User: How can a nanobody grip a site made mostly of beta strands, where greasy side chains lie among charged ones? The target is a thioredoxin from a Candidatus Bathyarchaeota archaeon.

Target: MHSEDFMRGILRAIDRYNMYRGKEANARLVFANRSKIIVEFTGPFCYSCGFYDWIDDLRYEFMDELNLDIKIASMDEVKLGVYNVVYTLG

Starting nanobody: QVQLVQSGGGLVQAGGSLRLSCAASVRLSDLLLIGWYRQAPGKQRELVADIYYGGSTDYADSGKGRFTISRDNAKNTVYLQMNRLKPEDTAVYYCHALSLRRPGDEAWGQGTQVTVSS

Backbone model:
């Protein structure tokens, strides 16, 4: 996969995710290379409402666009209400 | 701008061990991640291991079970313990970090040669 296609796939996945989920958990691309995609999530999501499922939904969007196996490697609150999630590429 | 200064490396016989060190110019809590890549002659630079902001770790398959990444927050230093080294581990090892503030400005160490002889 060429690097332009890779980045376009990431951005399409994020745009589609935000179209359906963005009012609850808005995703912003922080960094990407051939090993990982790092996304910042913000929004009025509720921890007891399955926050993990929200970040997992984006993992599936990435897999659909990139045709790669993708895992969630970490999720960390880096500021109040701001979560950093690392997706690793297989 | 984050600066990374590496130490360790060198020549070792197959089956031996080495520990690499990487000292950061900022607190490790200011980083999204810090870890190592390596590059063998004629090959692309590849991930070896990362420590993420919250302390979780990730390892490439090539070193899994043999390599351990760790940190000492008081010294702003990250370590890569490499055990049961193989000739295939011969490469230049680069420390790598992303800061919270400017994650697009990747920080790289100067590189350290690891050579594993059979």
């Amino acid at each position: 996969m060429h690097s332009e296609d890779f980045m376009r796939g990431i951005l399409r996945a994020i745009d589609r995710y935000n179209m359906y989920r963005g009012k609850e958990a808005n995703a912003r691309l922080v960094f990407a290379n051939r090993s990982k995609i790092i996304v910042e999530f913000t929004g009025p999501f509720c921890y007891s409402c399955g926050f993990y499922d929200w970040i997992d939904d984006l993992r599936y969007e990435f897999m659909d666009e990139l045709n790669l196996d993708i895992k969630i490697a970490s999720m960390d609150e880096v500021k109040l209400g701001v979560y950093n999630v690392v997706y690793t590429l297989g | 701008q984050v600066q990374l200064v590496q130490s360790g490396g060198g020549l070792v016989q197959a089956g031996g061990s080495l520990r690499l060190s990487c000292a950061a110019s900022v607190r490790l809590s200011d980083l999204l991640l810090i870890g190592w890549y390596r590059q063998a002659p004629g090959k692309q630079r590849e991930l070896v291991a990362d420590i993420y902001y919250g302390g979780s770790t990730d390892y490439a398959d090539s070193g899994k079970g043999r390599f351990t990444i760790s940190r000492d927050n008081a010294k702003n230093t990250v370590y890569l313990q490499m055990n049961r080294l193989k000739p295939e581990d011969t490469a230049v090892y680069y420390c790598h970090a992303l800061s919270l503030r400017r994650p697009g400005d990747e920080a790289w160490g100067q590189g350290t040669q690891v050579t594993v002889s059979s």

Model: It has to cover the nonpolar patches without stranding charges away from water or a partner. Here, computation decides whether a substitution helps, hurts or leaves binding alone, and the structures too are modelled rather than measured. Numbering runs sequentially along each chain, not by an antibody scheme, and substitutions are always in the binder.

User: What happens to the starting design with Tyr52Trp, Leu98Phe and Leu100Ile?

Model: The predicted effect is strongly negative. Originally, Tyr52 in CDR2 rests on target Ala73, Ser74 and Val86, while in CDR3 Leu98 meets target Phe31 and Leu100 target Val78. The nanobody now docks differently, with Trp52 near target Phe6 and Met7, Phe98 near target Arg8 and Leu11, and Ile100 on target Leu29 and Val30. The larger rings may not fit the original arrangement.

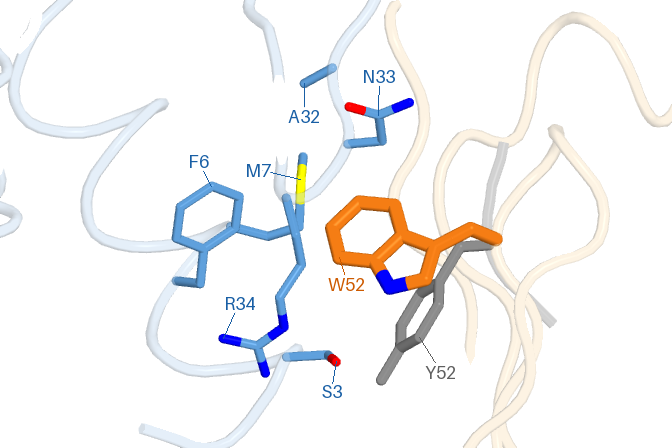
Tyr52Trp near target Phe6, Met7 and Asn33, with the old binder laid onto the new pose; old side chains are gray, new ones orange and target residues blue. These views use one predicted model apiece and draw its polar contacts as dashes; the text follows the consensus of the predictions, so the two can differ.

User: What about Leu32Ala, Leu100Val and Glu106Pro?

Model: This design scores far below the start, and has no reliable pose. Leu32 in CDR1 normally touches target Asn84, and Glu106 in CDR3 lies against target Phe31. Shortening both leucines could cost packing, while proline restricts the backbone.

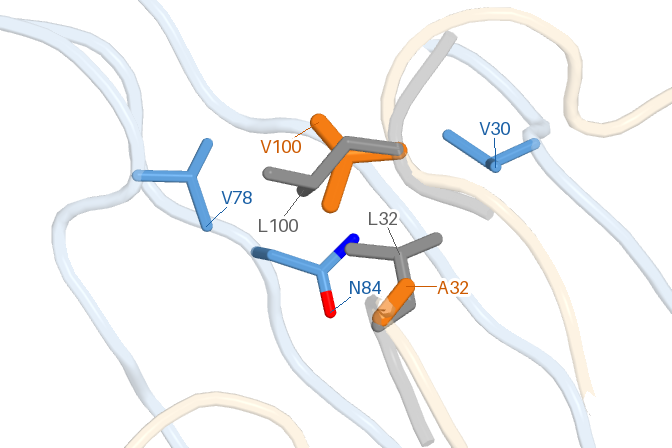
Leu32Ala and Leu100Val laid onto the earlier pose, with target Val30, Val78 and Asn84.

User: And Leu32His, Leu33Met and Leu98Phe?

Model: The modelled interaction gets much weaker. Leu33 in CDR1 had packed against target Lys36, but the variant cannot be placed with confidence. Rings at 32 and 98 and a longer chain at 33 may all fit less well than leucine.

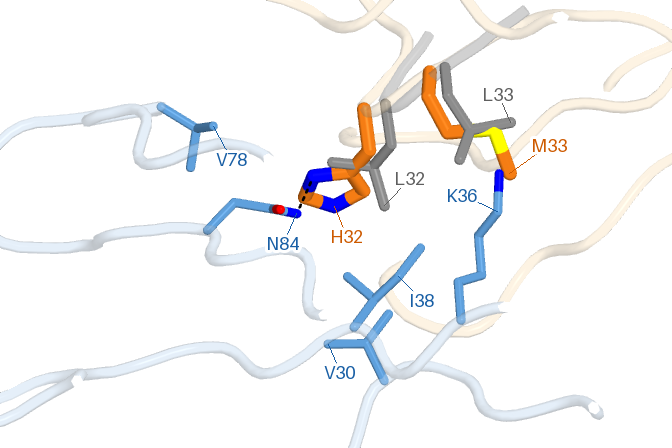
Leu32His and Leu33Met with target Lys36, Ile38 and Asn84.

User: How do Leu32Gly, Asp58Ile and Pro103Val fare?

Model: They score far below the start, with an uncertain binding position. Pro103 in CDR3 had rested on target Val30, and Asp58 in CDR2 had only grazed target Ala73 and Thr88. Adding glycine and removing proline might loosen two loops at once.

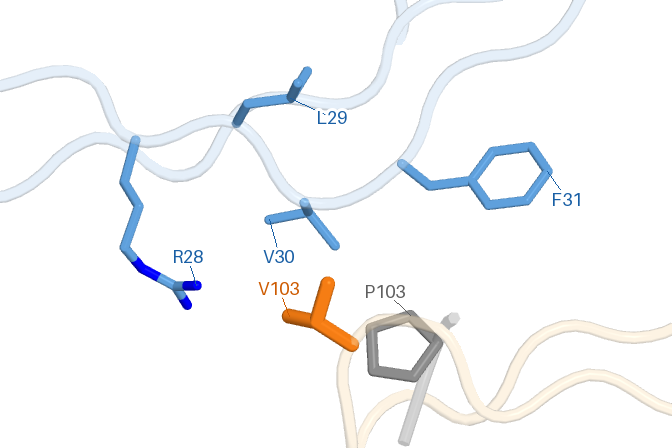
Pro103Val laid onto the earlier pose, with target Arg28, Val30 and Phe31.

User: What comes of Tyr53Ile, Leu98Ala and Glu106Lys?

Model: A large negative effect is predicted, and no dependable complex emerges. Tyr53 in CDR2 had covered target Asp76 and Val78. Losing its ring, trimming residue 98 and reversing the charge at 106 disturbs that patch and the one around target Phe31 together.

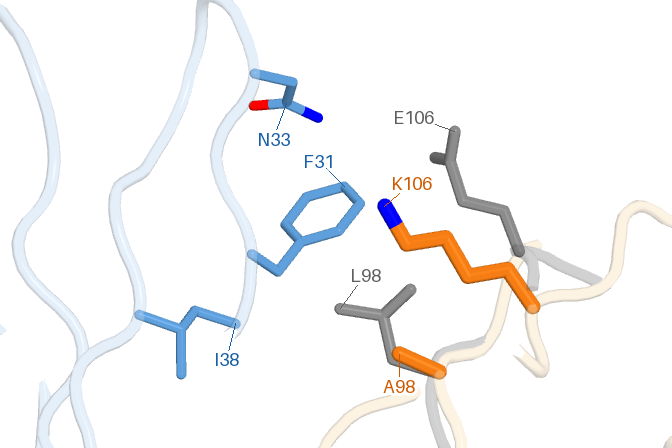
Glu106Lys and Leu98Ala laid onto the earlier pose, with target Phe31, Asn33 and Ile38.

User: Suppose the substitutions are Gly54Lys, Ser56Asn and Leu98His.

Model: The modelled interaction becomes far weaker. Gly54 in CDR2 had a backbone hydrogen bond to target Asp76, whereas Lys54 hardly reaches that residue despite their opposite charges. Binder Tyr53 also leaves target Val78. Asn56 turns a glancing contact into a hydrogen bond with the target's Ala73 backbone, and His98 touches target Ile38 as well as Phe31, but these gains apparently do not compensate.

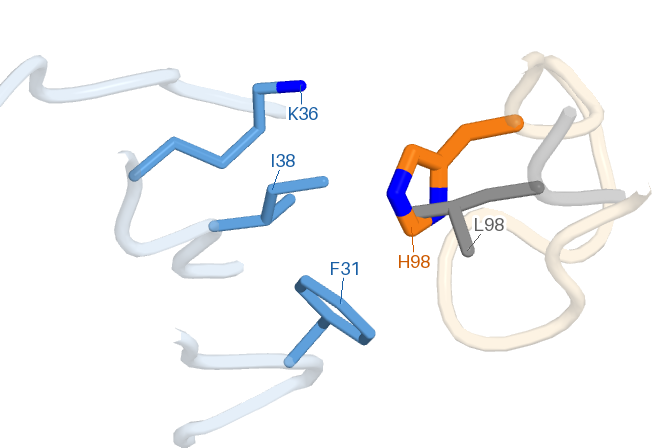
Leu98His with target Phe31, Lys36 and Ile38.

User: What do Asp50Asn and Asp58Ser do?

Model: Their predicted effect is heavily negative, leaving the pose unresolved. Asp50 in CDR2 had formed a salt bridge with target Lys36. Neither replacement is charged, so the loss of acidic groups near that lysine is a plausible cause.

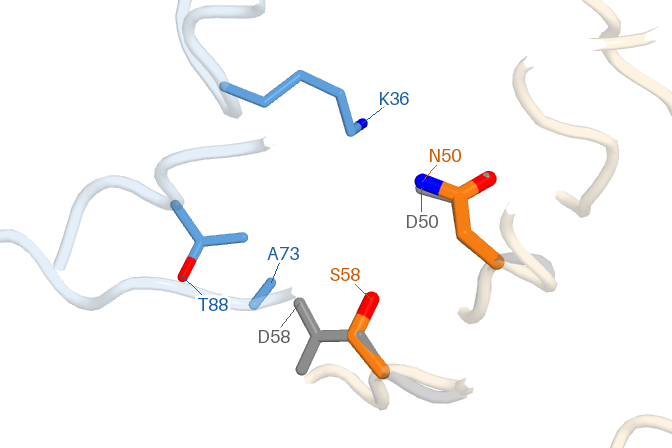
Asp50Asn and Asp58Ser laid onto the earlier pose, with target Lys36, Ala73 and Thr88.

User: How about Tyr52Phe, Leu98Val and Pro103Glu?

Model: This design scores above the start and becomes the best design so far, carrying all three forward. Phe52 keeps the tyrosine's contacts without its hydroxyl. Val98 packs against target Ile38 as well as Phe31. Glu103 trades proline's contact with target Val30 for a salt bridge to target Arg28, although it also sits near the like charge of target Glu40.

Binder Leu33 now reaches target Ile38, Tyr37 meets target Ser35, and His96 joins the packing on target Phe31. A snugger fit and the new charge pair could both contribute, but their shares cannot be separated.

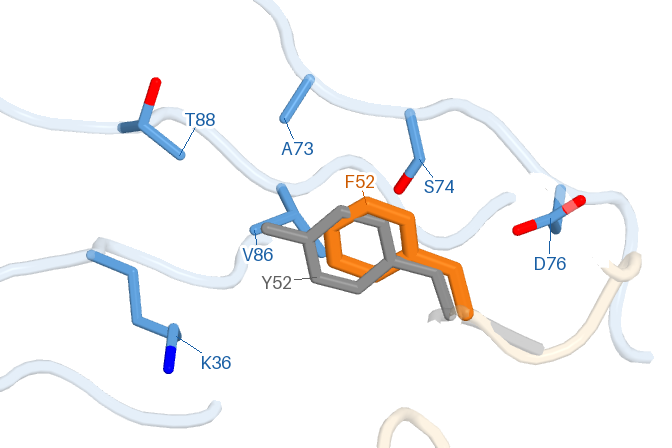
Tyr52Phe with target Ala73, Ser74 and Val86.

User: On that background, what about Asp58Gln and Gly104Val?

Model: The predicted effect is sharply negative. Gln58 hydrogen-bonds to target Thr88, where Asp58 had leaned on target Ala73. In CDR3, Gly104 had brushed target Val30 and Phe31, but Val104 makes no lasting contact. Binder Glu103 loses its salt bridge, and binder Arg102 approaches target Arg28 instead. Exchanging attraction for repulsion may explain the decline.

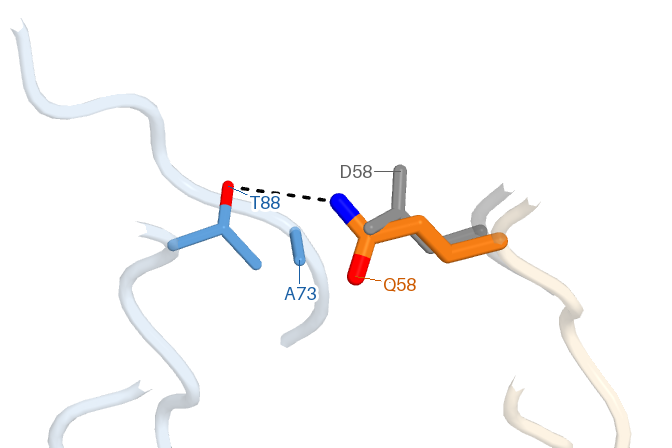
Asp58Gln with target Ala73 and Thr88.

User: And Tyr53Asp with Asp58Glu?

Model: The pair scores far below the best design so far, with no trustworthy pose. Asp53 would put a negative charge where the ring covered target Asp76 and Val78, inviting repulsion. Glu58 keeps its charge but has a longer reach, which might also matter.

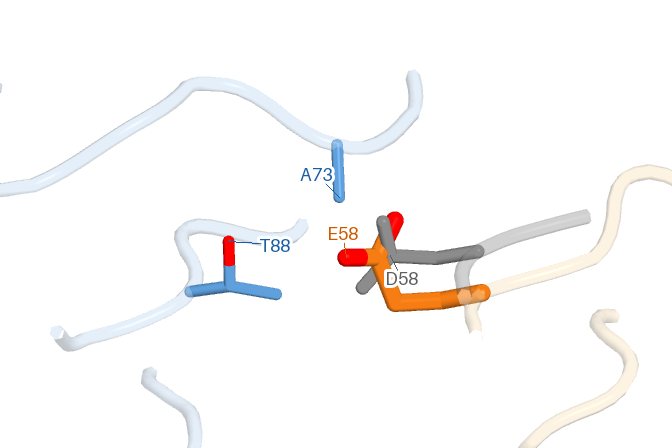
Asp58Glu with target Ala73 and Thr88.

User: What is the result of Leu33Asp and Gly104Phe?

Model: The modelled interaction gets weaker. Asp33 forms a salt bridge with target Lys36 but gives up leucine's packing on target Ile38 and Val86, and framework Tyr37 loses its hydrogen bond to that lysine. Phe104 spreads across target Leu29, Val30 and Phe31, with a backbone hydrogen bond to Val30. The lost nonpolar cover at 33 may outweigh these additions.

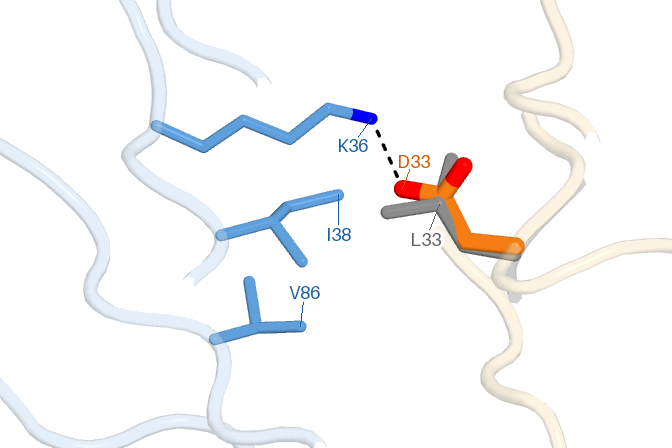
Leu33Asp with target Lys36, Ile38 and Val86.

User: What about Ser56Trp, Val98Ala and Gly104Ser?

Model: These score far below the best design so far, and the docking is uncertain. Ser56 had only skimmed target Ala73 and Ser74, which need not mean there is room for tryptophan. Alanine at 98 would also offer less surface to target Phe31 and Ile38.

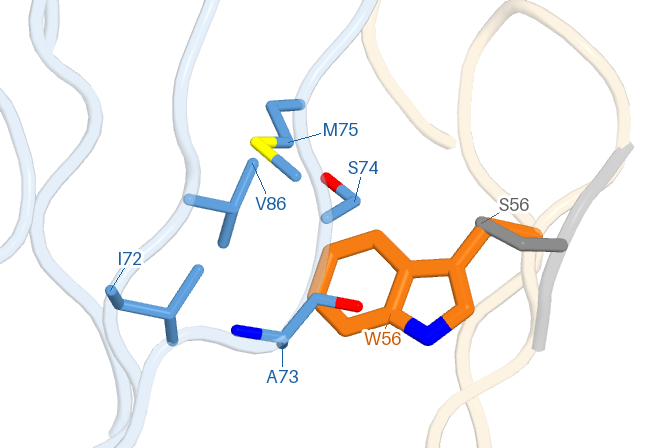
Ser56Trp laid onto the earlier pose, with target Ala73, Ser74 and Met75.

User: How does Leu33Phe with Phe52Asp turn out?

Model: Its predicted effect is strongly negative, without a convincing pose. Phe33 may crowd the space leucine filled against target Lys36, Ile38 and Val86. Asp52 replaces the ring on target Ala73, Ser74 and Val86 with a charge that could repel nearby target Asp76.

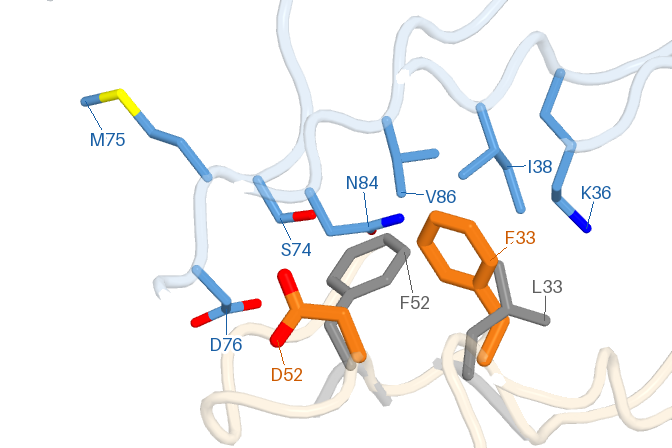
Leu33Phe and Phe52Asp laid onto the earlier pose, with target Lys36, Ile38, Asp76 and Val86.

User: And Phe52Asn, Glu103Gln and Glu106Lys?

Model: The modelled interaction weakens greatly, and the nanobody reorients. Asn52 now just grazes target Arg28 and Val30, Gln103 drifts toward target Ser74 and Asp76, and Lys106 leaves target Phe31 to hydrogen-bond with the target's Glu77 backbone. Removing both CDR3 acids, including the partner of Arg28, may help drive the move.

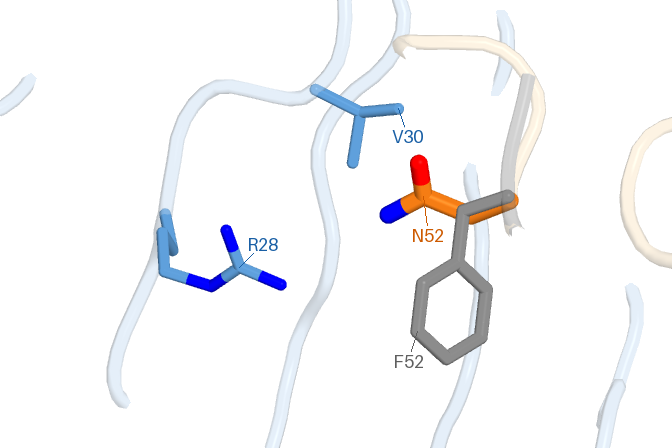
Phe52Asn with target Arg28 and Val30, the old binder laid onto the new pose.

User: What follows from His96Val, Leu100Trp and Gly104Lys?

Model: A large negative effect is predicted, with no settled placement. His96 had packed against target Phe31, and Leu100 against target Val78. Valine may fall short, tryptophan may be too bulky, and lysine adds positive charge to a loop facing target Arg28.

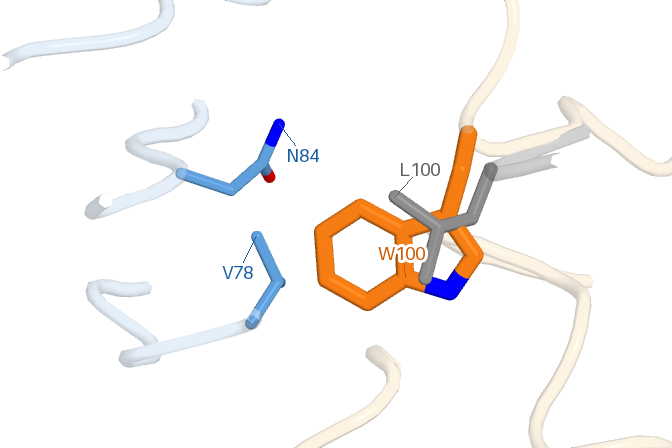
Leu100Trp laid onto the earlier pose, with target Val78 and Asn84.

User: What about Asp58His and Val98Thr?

Model: The design scores far below the best design so far, and its pose is unreliable. Threonine resembles valine in shape but would bring a hydroxyl to nonpolar target Phe31 and Ile38. Histidine removes the acid beside target Ala73. Either change could be responsible.

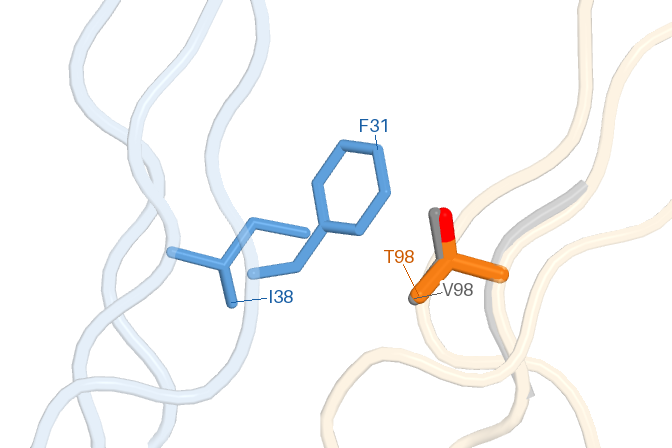
Val98Thr laid onto the earlier pose, with target Phe31 and Ile38.

User: And Leu32Asn, Gly104Lys and Glu106Tyr?

Model: The modelled interaction is much weaker, and no clear arrangement forms. Leucine's packing on target Asn84 and glutamate's on target Phe31 are both at stake, and CDR3 becomes more positive near target Arg28. The old contacts do not single out a cause.

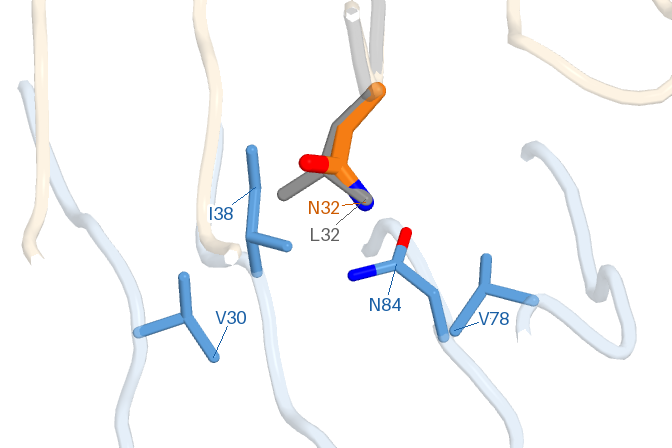
Leu32Asn laid onto the earlier pose, with target Ile38, Val78 and Asn84.

User: What happens with Phe52Ser and Gly54Ala?

Model: The predicted effect is positive, so both join the best design so far. Ser52 gives up the ring's packing on target Ala73, Ser74 and Val86 and hydrogen-bonds to target Asp76. Ala54 keeps glycine's backbone hydrogen bond to Asp76 and adds packing, while the backbone of binder Tyr53 bonds to the same aspartate.

Binder Asp58 gains a salt bridge with target Lys36, which framework Leu47 now touches too. Binder Tyr37 loses its bond to that lysine, and Leu100 leaves target Val78. A small, neutral residue at 52 may let CDR2 close around Asp76, though neither substitution is seen alone.

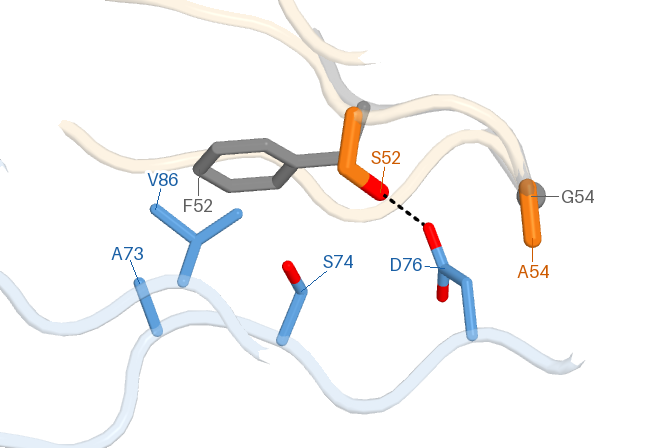
Phe52Ser and Gly54Ala with target Ala73, Ser74, Asp76 and Val86.

User: From there, what about Asp58Gln, Glu103Val and Gly104Phe?

Model: They score far below the best design so far. Gln58 still touches target Ala73 but loses aspartate's salt bridge to target Lys36 and hydrogen bond to target Thr88. Val103 rests on target Val30 instead of pairing with target Arg28. Phe104 packs widely over target Met7, Leu29, Val30 and Phe31, with a backbone bond to Val30, yet this seems a poor exchange for the charge pairs.

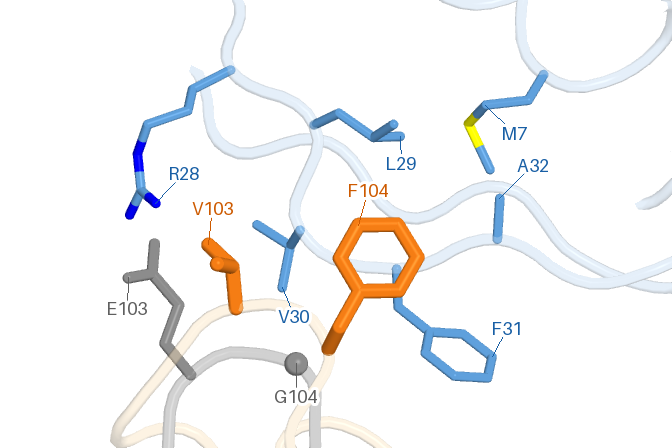
Gly104Phe and Glu103Val with target Met7, Arg28, Val30 and Phe31.

User: Which design is best overall?

Model: The one carrying Tyr52Ser, Gly54Ala, Leu98Val and Pro103Glu. It scores far above the start, and its interface is predicted with confidence.

Final nanobody: QVQLVQSGGGLVQAGGSLRLSCAASVRLSDLLLIGWYRQAPGKQRELVADISYAGSTDYADSGKGRFTISRDNAKNTVYLQMNRLKPEDTAVYYCHAVSLRREGDEAWGQGTQVTVSS

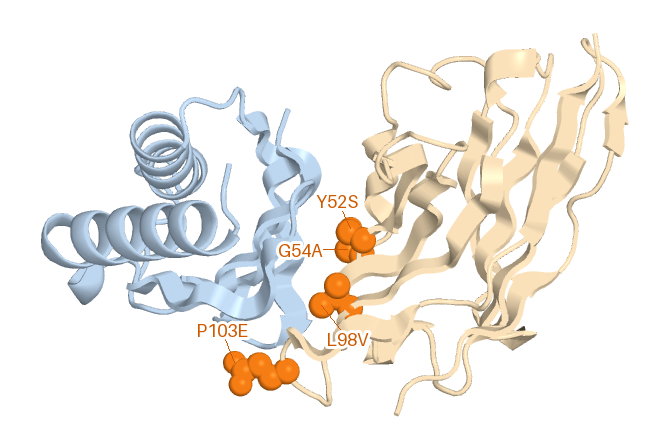
The whole final complex, with the target pale blue, the binder pale orange and side chains that differ from the start as orange spheres.

User: What does this target want from a binder?

Model: The predictions favor modestly sized nonpolar side chains flanked by well-placed polar partners. Binder Leu33 covers target Ile38 and Val86, and Val98 meets target Phe31 and Ile38, with His96 and Glu106 also against Phe31. Leu32 rests on target Asn84, and framework Tyr37 hydrogen-bonds to target Asn33.

Acids suit binder positions 50 and 58, opposite target Lys36, and 103, opposite target Arg28. Target Asp76 is served by neutral hydrogen-bond donors: the Ser52 hydroxyl and the backbone of Tyr53 and Ala54, with the tyrosine ring also covering target Val78.

The predictions argue against acids at 52 or 53, lysine in CDR3, and rings, polar groups or alanine at 98. Every design replacing Leu32, Asp58 or Gly104 also scores lower, even where new contacts appear. Because substitutions always come in groups, these lessons are firmer for combinations than for any single residue.